# A minibinder against a Flavihumibacter PAP2-family protein

The target was a phosphatidic acid phosphatase type 2/haloperoxidase domain-containing protein from Flavihumibacter, or possibly one domain of it. Its site was mostly helical, mixing hydrophobic surfaces with polar and charged patches.

Target sequence: MKLPRILLAFLALSFSSMRVTAQAPAIDKTTLMEFMEDRTHGHMEFYQGISNSTGAISFAVPVSLFVAAQVRHDPAMTRKALYIGESIAVSSLFTTVLKHTVNRTRPSKDYPGLIIPESSGGSPSFPSGHTSQAFSTATALFIAYPKWYVGVPAFGWASLVGYSRMYLGVHYPSDVAAGALLGAGSAWLTLKANQWINHQHFKKRSLVLN

Starting minibinder, 75 residues: DEDLYRFVFATLFLAGFYLQNGDDDDDDKIKEILLSALEFDLDRLRSGNFDEEDKEEVEILEEMSEVAIELLKNQ

Predicted starting complex, target first:
Amino acid sequence: MKLPRILLAFLALSFSSMRVTAQAPAIDKTTLMEFMEDRTHGHMEFYQGISNSTGAISFAVPVSLFVAAQVRHDPAMTRKALYIGESIAVSSLFTTVLKHTVNRTRPSKDYPGLIIPESSGGSPSFPSGHTSQAFSTATALFIAYPKWYVGVPAFGWASLVGYSRMYLGVHYPSDVAAGALLGAGSAWLTLKANQWINHQHFKKRSLVLN
Amino acid sequence: DEDLYRFVFATLFLAGFYLQNGDDDDDDKIKEILLSALEFDLDRLRSGNFDEEDKEEVEILEEMSEVAIELLKNQ
């Protein structure tokens, strides 16, 4: 029952995301045209740097936390590191499935000469992979360490990543919005799955002892 | 089982990273390594004799690994 419900939740999320995307194409185009008009060379380099940080930070956060936890022999920190990595993995799988299910063309291919991307990509536009990766990292990190000085920088960075994808002309605003929701939602689902599994293990041990 | 769980999630994390950040031009060797690791993990998950309390976790990990393999092959 639990496995089919996870698949059904995934399909429902995918279907809902497709409906939202289909209803707002004019807003997506108009917003990107405004970005193209406002570009400067210095700002392009900044947002390219922000966009490029996504992979590095999303890899370094769970890996460095895991390594530190092993050195310190800290089981609680180990669990937090694994949770963050799990959330990123779940987000990546959902993002990739949605990309190939929705198969949305990128802005530069839809509007050649009008939307000029800073990089070319062969993968589908919806949802934004950088945005989902950044938001899964930020949300999972904040859930693991619920402090304002973790949350504000993490979500600030993830929001800048999402913004950078629009600024660089590689994603529609709706791609970014869906990516943010998918990334944060994946971290939340991973948390609930882990709590559900741990609760069952505790119940079984209690029944045996009774 | 704890070591198996950690290896499976490490492989899934790296596979997810490749799917989102990989470059088609220089990826064939990395893709093959990831596919081999996922298939090895899946064999261990399927052939293992797990306690009832671990069955649901193992089933989830099998499903995620199978999805990751399919996504990599269709990359």

All structures were modelled, and every statement about binding is a prediction drawn from those models, not a measurement.

Initially, binder helix 1 lay across target residues from Gly55 to Gln133, while helix 3 stretched from target Lys204 to Val97. Each new design was built from, and compared with, the best so far, called the working design.

## The hydrophobic faces of helices 1 and 3

With F13V and A68L, predicted binding came out weaker than for the starting design. Binder Phe13 had nestled among target Phe59, Pro62, Gly85 and Ile88, while Ala68 grazed target Leu93. The variant could not be placed reliably. Valine may have underfilled the pocket, or leucine may have crowded the interface.

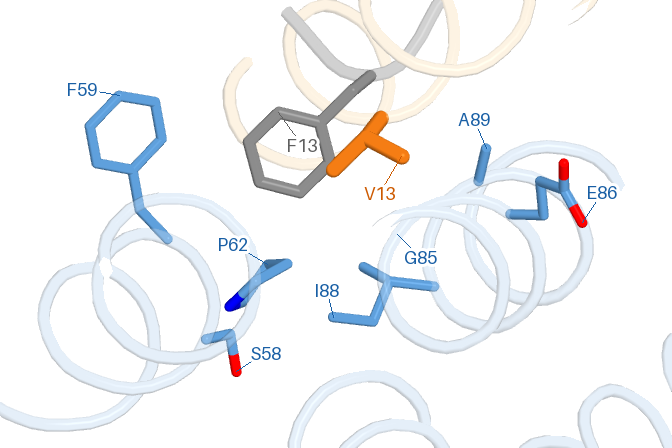
F13V near target Phe59, Pro62, Gly85 and Ile88, with the old side chain gray, the new one orange and target residues blue. These views use one predicted model apiece and draw its polar contacts as dashes; the text counts only contacts that most of the models share.

Between the working design and the V67L, E70F variant, the better predicted binder was the variant, by far. Binder Val67 had only brushed target Val97, whereas leucine rested against both Leu93 and Val97. Its longer reach plausibly buried more hydrophobic surface. Binder position 70 made no lasting contact either way, though its effect was not isolated. Both changes were kept.

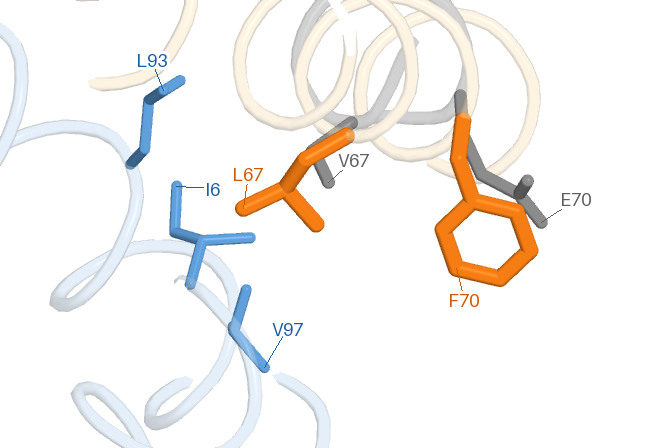
V67L and E70F with target Ile6, Leu93 and Val97.

R44K, E56D and L67V sharply decreased predicted affinity, and the model found no dependable placement. Binder Arg44 had lacked a steady partner, and Glu56 had touched target Trp196. Giving up leucine's fit against target Leu93 and Val97 was a likely cost, though the three changes were not separated.

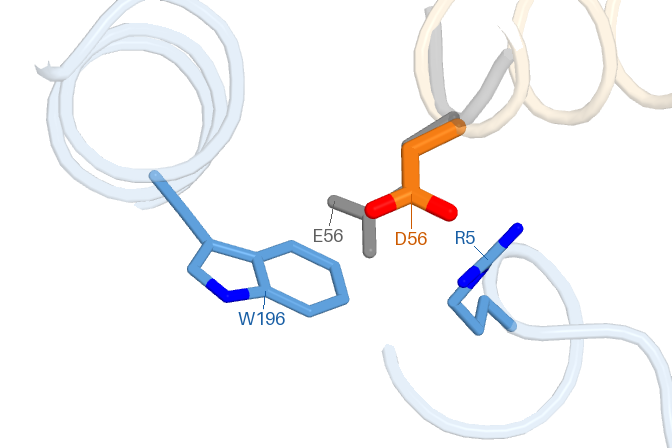
E56D, overlaid on the earlier design's pose, beside target Arg5 and Trp196.

F13W and A68F made the modelled binder much less sticky toward the target, with no trustworthy bound arrangement. Tryptophan may have been too large for the pocket by target Pro62 and Gly85, and phenylalanine may not have fitted where alanine had skimmed target Leu93.

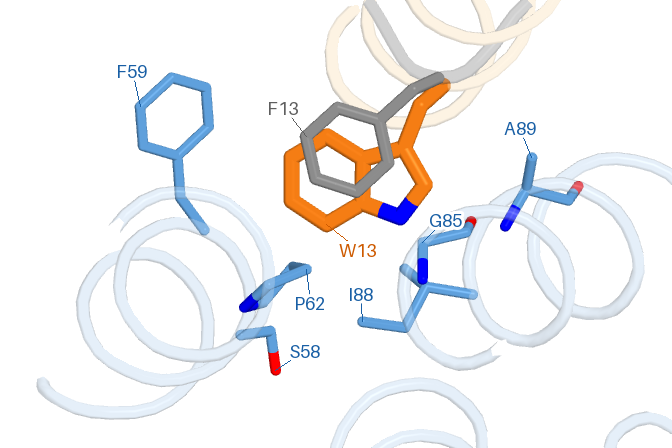
F13W, overlaid on the earlier design's pose, among target Phe59, Pro62, Gly85 and Ile88.

Against the working design, L12Q and L71N were predicted to lose heavily on binding. Binder Leu71 had covered target Leu93, Thr96 and Val97, and Leu12 had lightly touched target Ala89 and Leu93. The new contacts were uncertain, but polar amides would be expected to suit this largely greasy patch poorly.

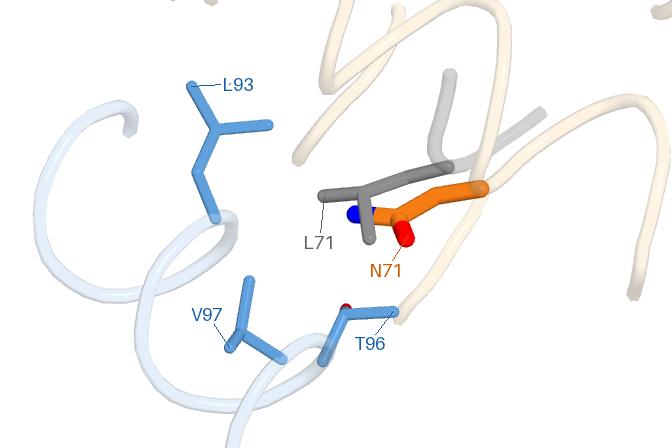
L71N facing target Leu93, Thr96 and Val97.

## Along helix 1 and the acidic end of helix 3

With R6Y and F17H, computed binding came out weaker. Tyrosine kept arginine's contact with target Leu82. Histidine retained target Gly55 and Phe59 but lost Ser58 and Gln133, suggesting that the smaller, more polar ring covered this surface less well. Binder Gln20 also shifted its hydrogen bonding to target Thr96 and the Ser92 backbone.

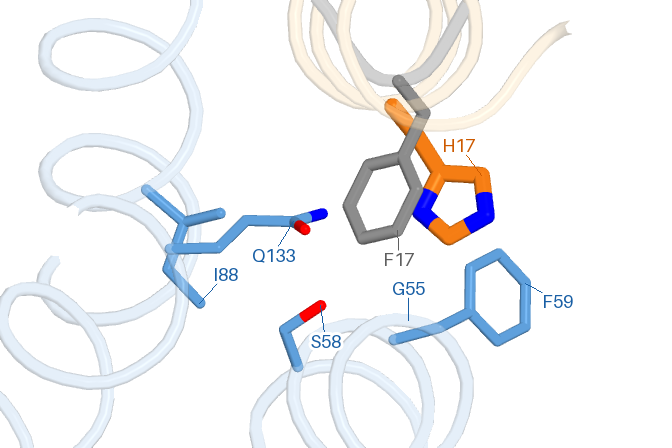
F17H with target Gly55, Ser58, Phe59 and Gln133.

Of the working design and the E56M, E59D, I60D variant, the predictions strongly preferred the working design. Binder position 56 stayed on target Trp196, and position 59 switched its salt bridge from target Arg5 to Lys2. Binder Ile60 had grazed target Arg5 and Ile197, whereas aspartate met Pro4. Bringing a charge against nonpolar surface may have been costly.

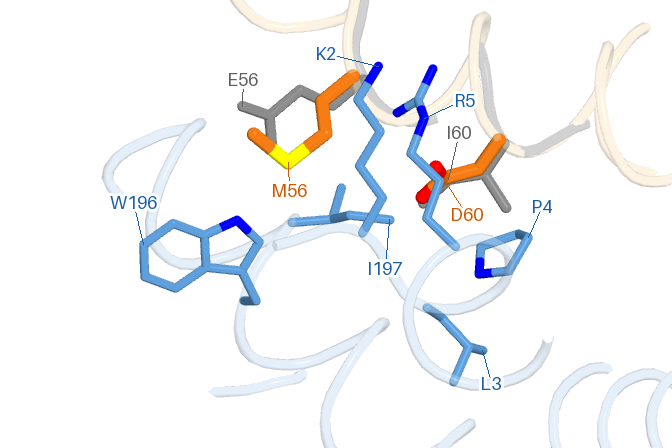
I60D and E56M near target Pro4, Arg5, Trp196 and Ile197.

R6Y, F9I and Q20F greatly lowered predicted affinity, although all three positions gained contacts. Tyrosine added target Phe66 and Thr78, and isoleucine added target Leu82. Binder Phe20 spread toward target Gly129 and Gln133 but gave up glutamine's hydrogen bond to Ser92. A bulky ring may have suited that polar patch badly.

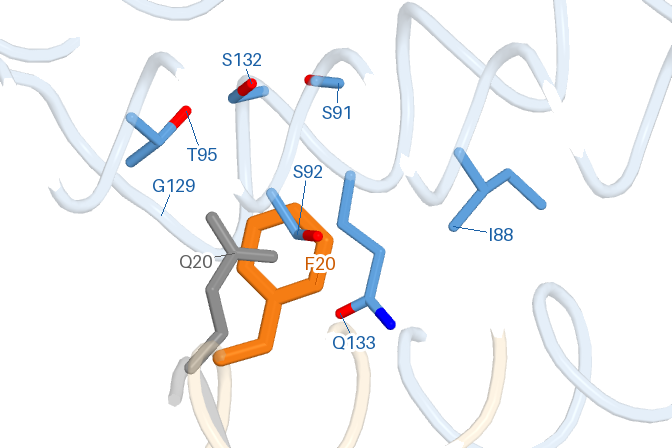
Q20F among target Ser91, Ser92, Thr95, Gly129 and Gln133.

L14V and F17T left the binder far less sticky in the prediction, and its position unresolved. Binder Leu14 had just reached target Phe59, while Phe17 had spanned target Gly55, Ser58, Phe59 and Gln133. The short, beta-branched replacements probably covered less, and such residues also favor helices less.

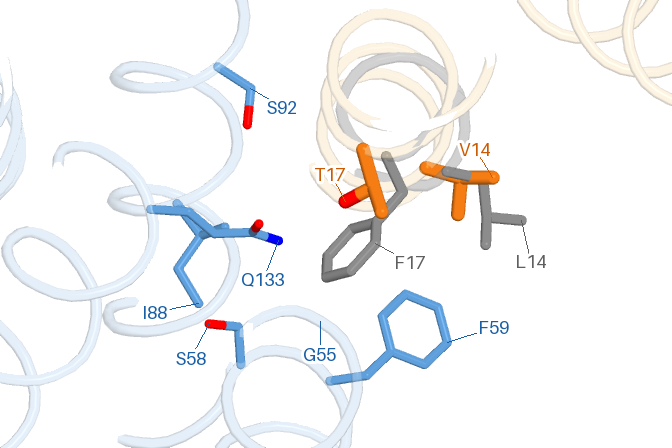
F17T and L14V near target Gly55, Ser58, Phe59 and Gln133.

Against the working design, E56D and E57M likely tied on predicted binding. Aspartate stayed against target Trp196 and added a salt bridge to Arg5, while methionine made only glancing contact with target Ile197, where glutamate had rested. A gain and a loss may have cancelled. Neither change was kept.

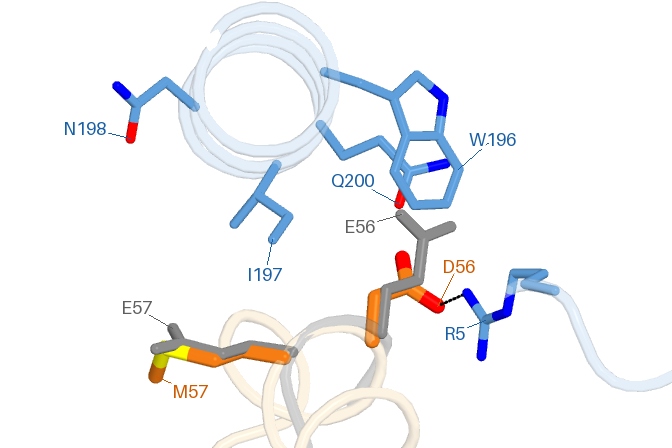
E56D and E57M beside target Arg5, Trp196 and Ile197.

With F13Y and E56D, predicted binding came out far weaker. Tyrosine kept phenylalanine's neighbors and added hydrogen bonds to the backbone of target Ser58 and Phe59, while aspartate remained on target Trp196. These contacts did not explain the loss, though burying a hydroxyl can cost more than its hydrogen bonds repay.

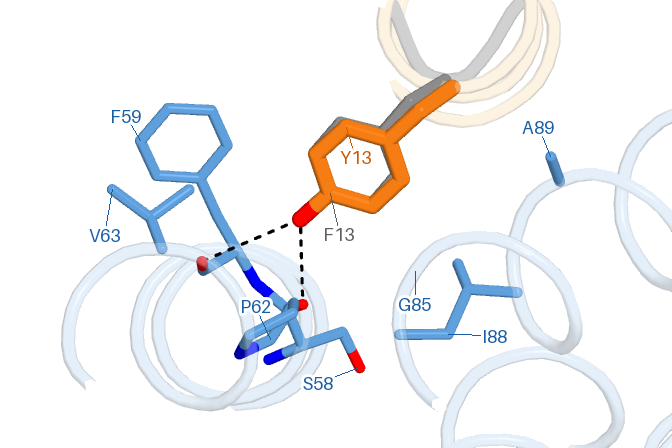
F13Y among target Ser58, Phe59, Pro62 and Ile88.

Between the working design and the F17L, E53W variant, the working design was much the better predicted binder. The variant had no reliable docked position. Binder Glu53 had held no steady contact, so losing the broad ring over target Gly55 and Phe59 was the simpler explanation, although tryptophan could also have interfered.

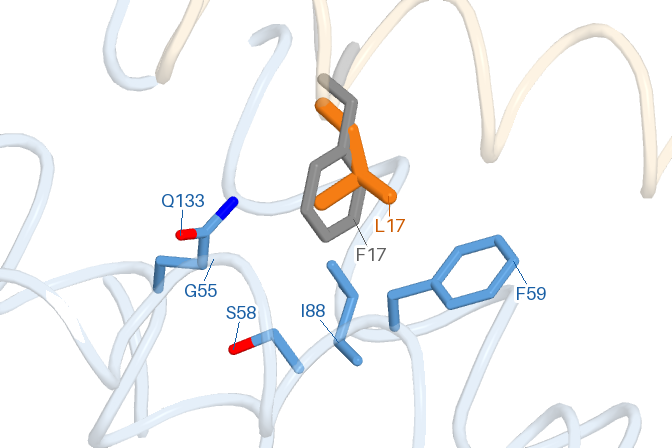
F17L with target Gly55, Ser58, Phe59 and Gln133.

R6Y, F9V and E56D increased predicted affinity, and all three were carried forward. Where arginine had touched only target Leu82, tyrosine also reached Phe66 and Thr78. Valine met target Leu82 as well as Glu86, and aspartate stayed on target Trp196 while hydrogen bonding to Gln200. Binder Tyr5 gained a hydrogen bond to target Glu86, perhaps given room by the smaller residue at position 9. The earlier R6Y, F9I, Q20F design had made similar contacts here, which cast further suspicion on Q20F.

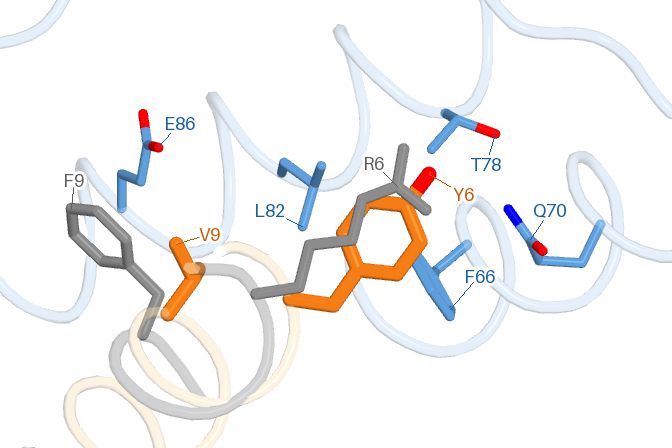
R6Y and F9V with target Phe66, Thr78, Leu82 and Glu86.

F17L and L67Y rendered the modelled binder much less sticky. Leucine kept only target Phe59 from phenylalanine's partners. Binder Leu67 had by then settled against target Leu7, Leu93 and Phe94, whereas tyrosine found no stable contact, and binder Met64, Ala68 and Phe70 lost contacts too. Both helices appeared to fit less closely.

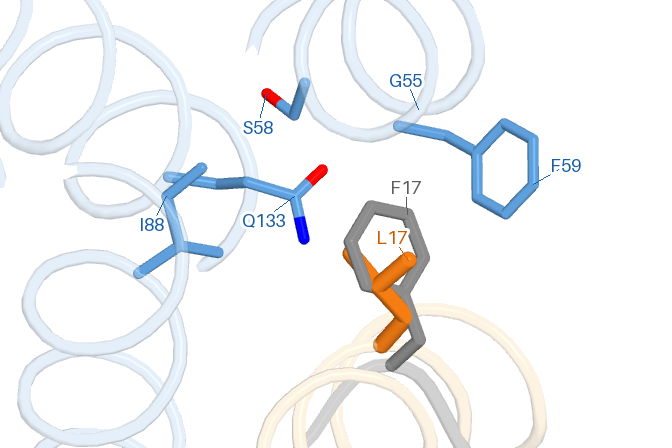
F17L near target Gly55, Phe59, Ile88 and Gln133.

## Helix 3 and the target's C-terminal helix

Against the working design, D56R and E57R likely won on predicted binding, and both were kept. Binder Arg56 preserved aspartate's hydrogen bond to target Gln200, added one to the Trp196 backbone and reached Ile197. Binder position 57 stayed on target Ile197 but lost its salt bridge to Arg205. Arginine's length may have outweighed that loss.

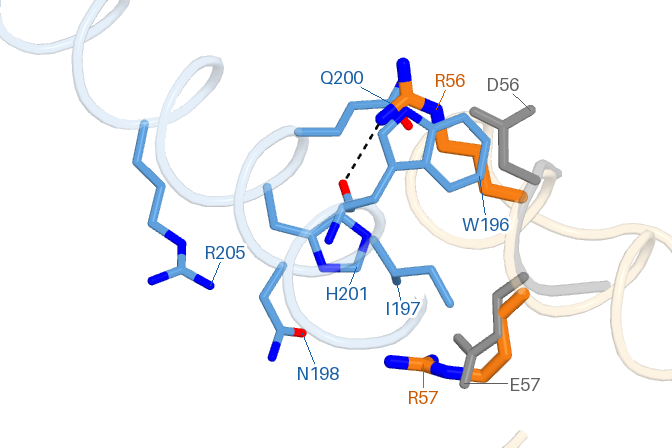
D56R and E57R beside target Trp196, Ile197, Gln200 and Arg205.

With F7H and R56D, computed binding came out stronger, and both joined the working design. Aspartate gave up arginine's hydrogen bonds but formed a salt bridge with target Lys204, a plausible match for this basic stretch. Binder Asp54 also gained a hydrogen bond to target His201. Binder position 7 had no steady partner before or after, though an indirect effect remained possible.

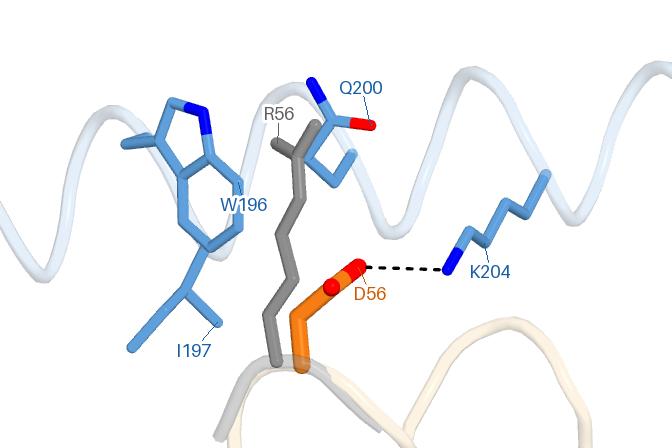
R56D with target Trp196, Ile197, Gln200 and Lys204.

Of the working design and the F13T, E53Y variant, the working design was predicted to bind better. Tyrosine kept glutamate's contacts and added target Val208. Threonine hydrogen bonded to the backbone of target Gly85 but lost the ring's fit against Phe59, Pro62 and Ile88, probably the larger effect.

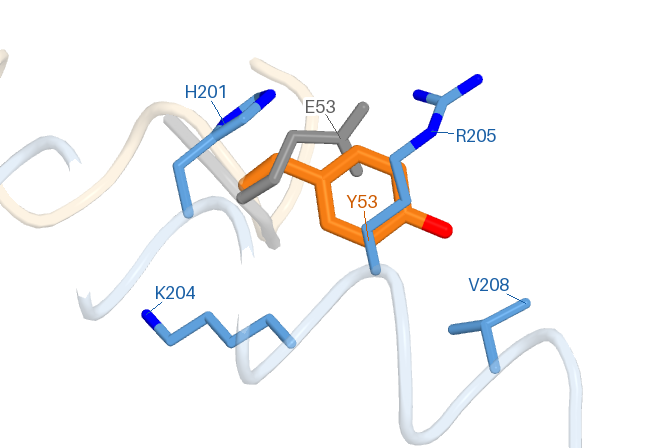
E53Y beside target His201, Lys204, Arg205 and Val208.

G22H, R57E and N74Q decreased predicted affinity. Binder positions 22 and 74 made no lasting contacts in either form. Glutamate still touched target Ile197 but lacked arginine's hydrogen bond to Asn198, and binder Asp56 lost its salt bridge to target Lys204. Arginine may therefore have helped seat this end of the helix.

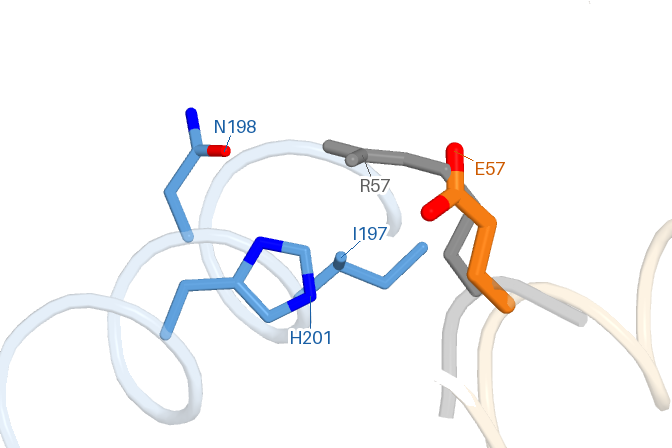
R57E near target Ile197, Asn198 and His201.

## The whole interface

The best design carried R6Y, F7H, F9V, E56D, E57R, V67L and E70F. It was predicted to bind far better than the start, with a confidently modelled interface.

Final sequence: DEDLYYHVVATLFLAGFYLQNGDDDDDDKIKEILLSALEFDLDRLRSGNFDEEDKDRVEILEEMSELAIFLLKNQ

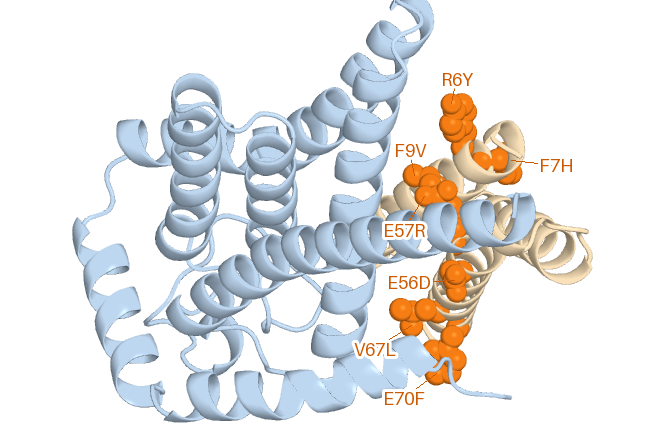
The final complex, with the target pale blue, the binder pale orange and side chains that differ from the start as orange spheres.

On binder helix 1, the predictions favored phenylalanine at positions 13 and 17, around target Phe59. Every design replacing either fared worse, though always alongside other changes. They also favored tyrosine at 6 together with valine at 9, over target Leu82, and a polar glutamine at 20 beside target Ser92.

On binder helix 3, they favored leucines at 67 and 71 against the hydrophobic patch around target Leu93, with binder Phe70 finally lying against target Met1, Leu3 and Leu7. At the other end, the preferred pair was binder Asp56 and Arg57, engaging target Lys204 and Asn198 respectively.

The predictions argued against resizing the two helix 1 phenylalanines, putting polar groups at binder positions 12, 60 or 71, and adding bulk at 20 or 68, each judged from combined changes. Matching a side chain's size and polarity to its patch appeared to matter more than simply adding contacts.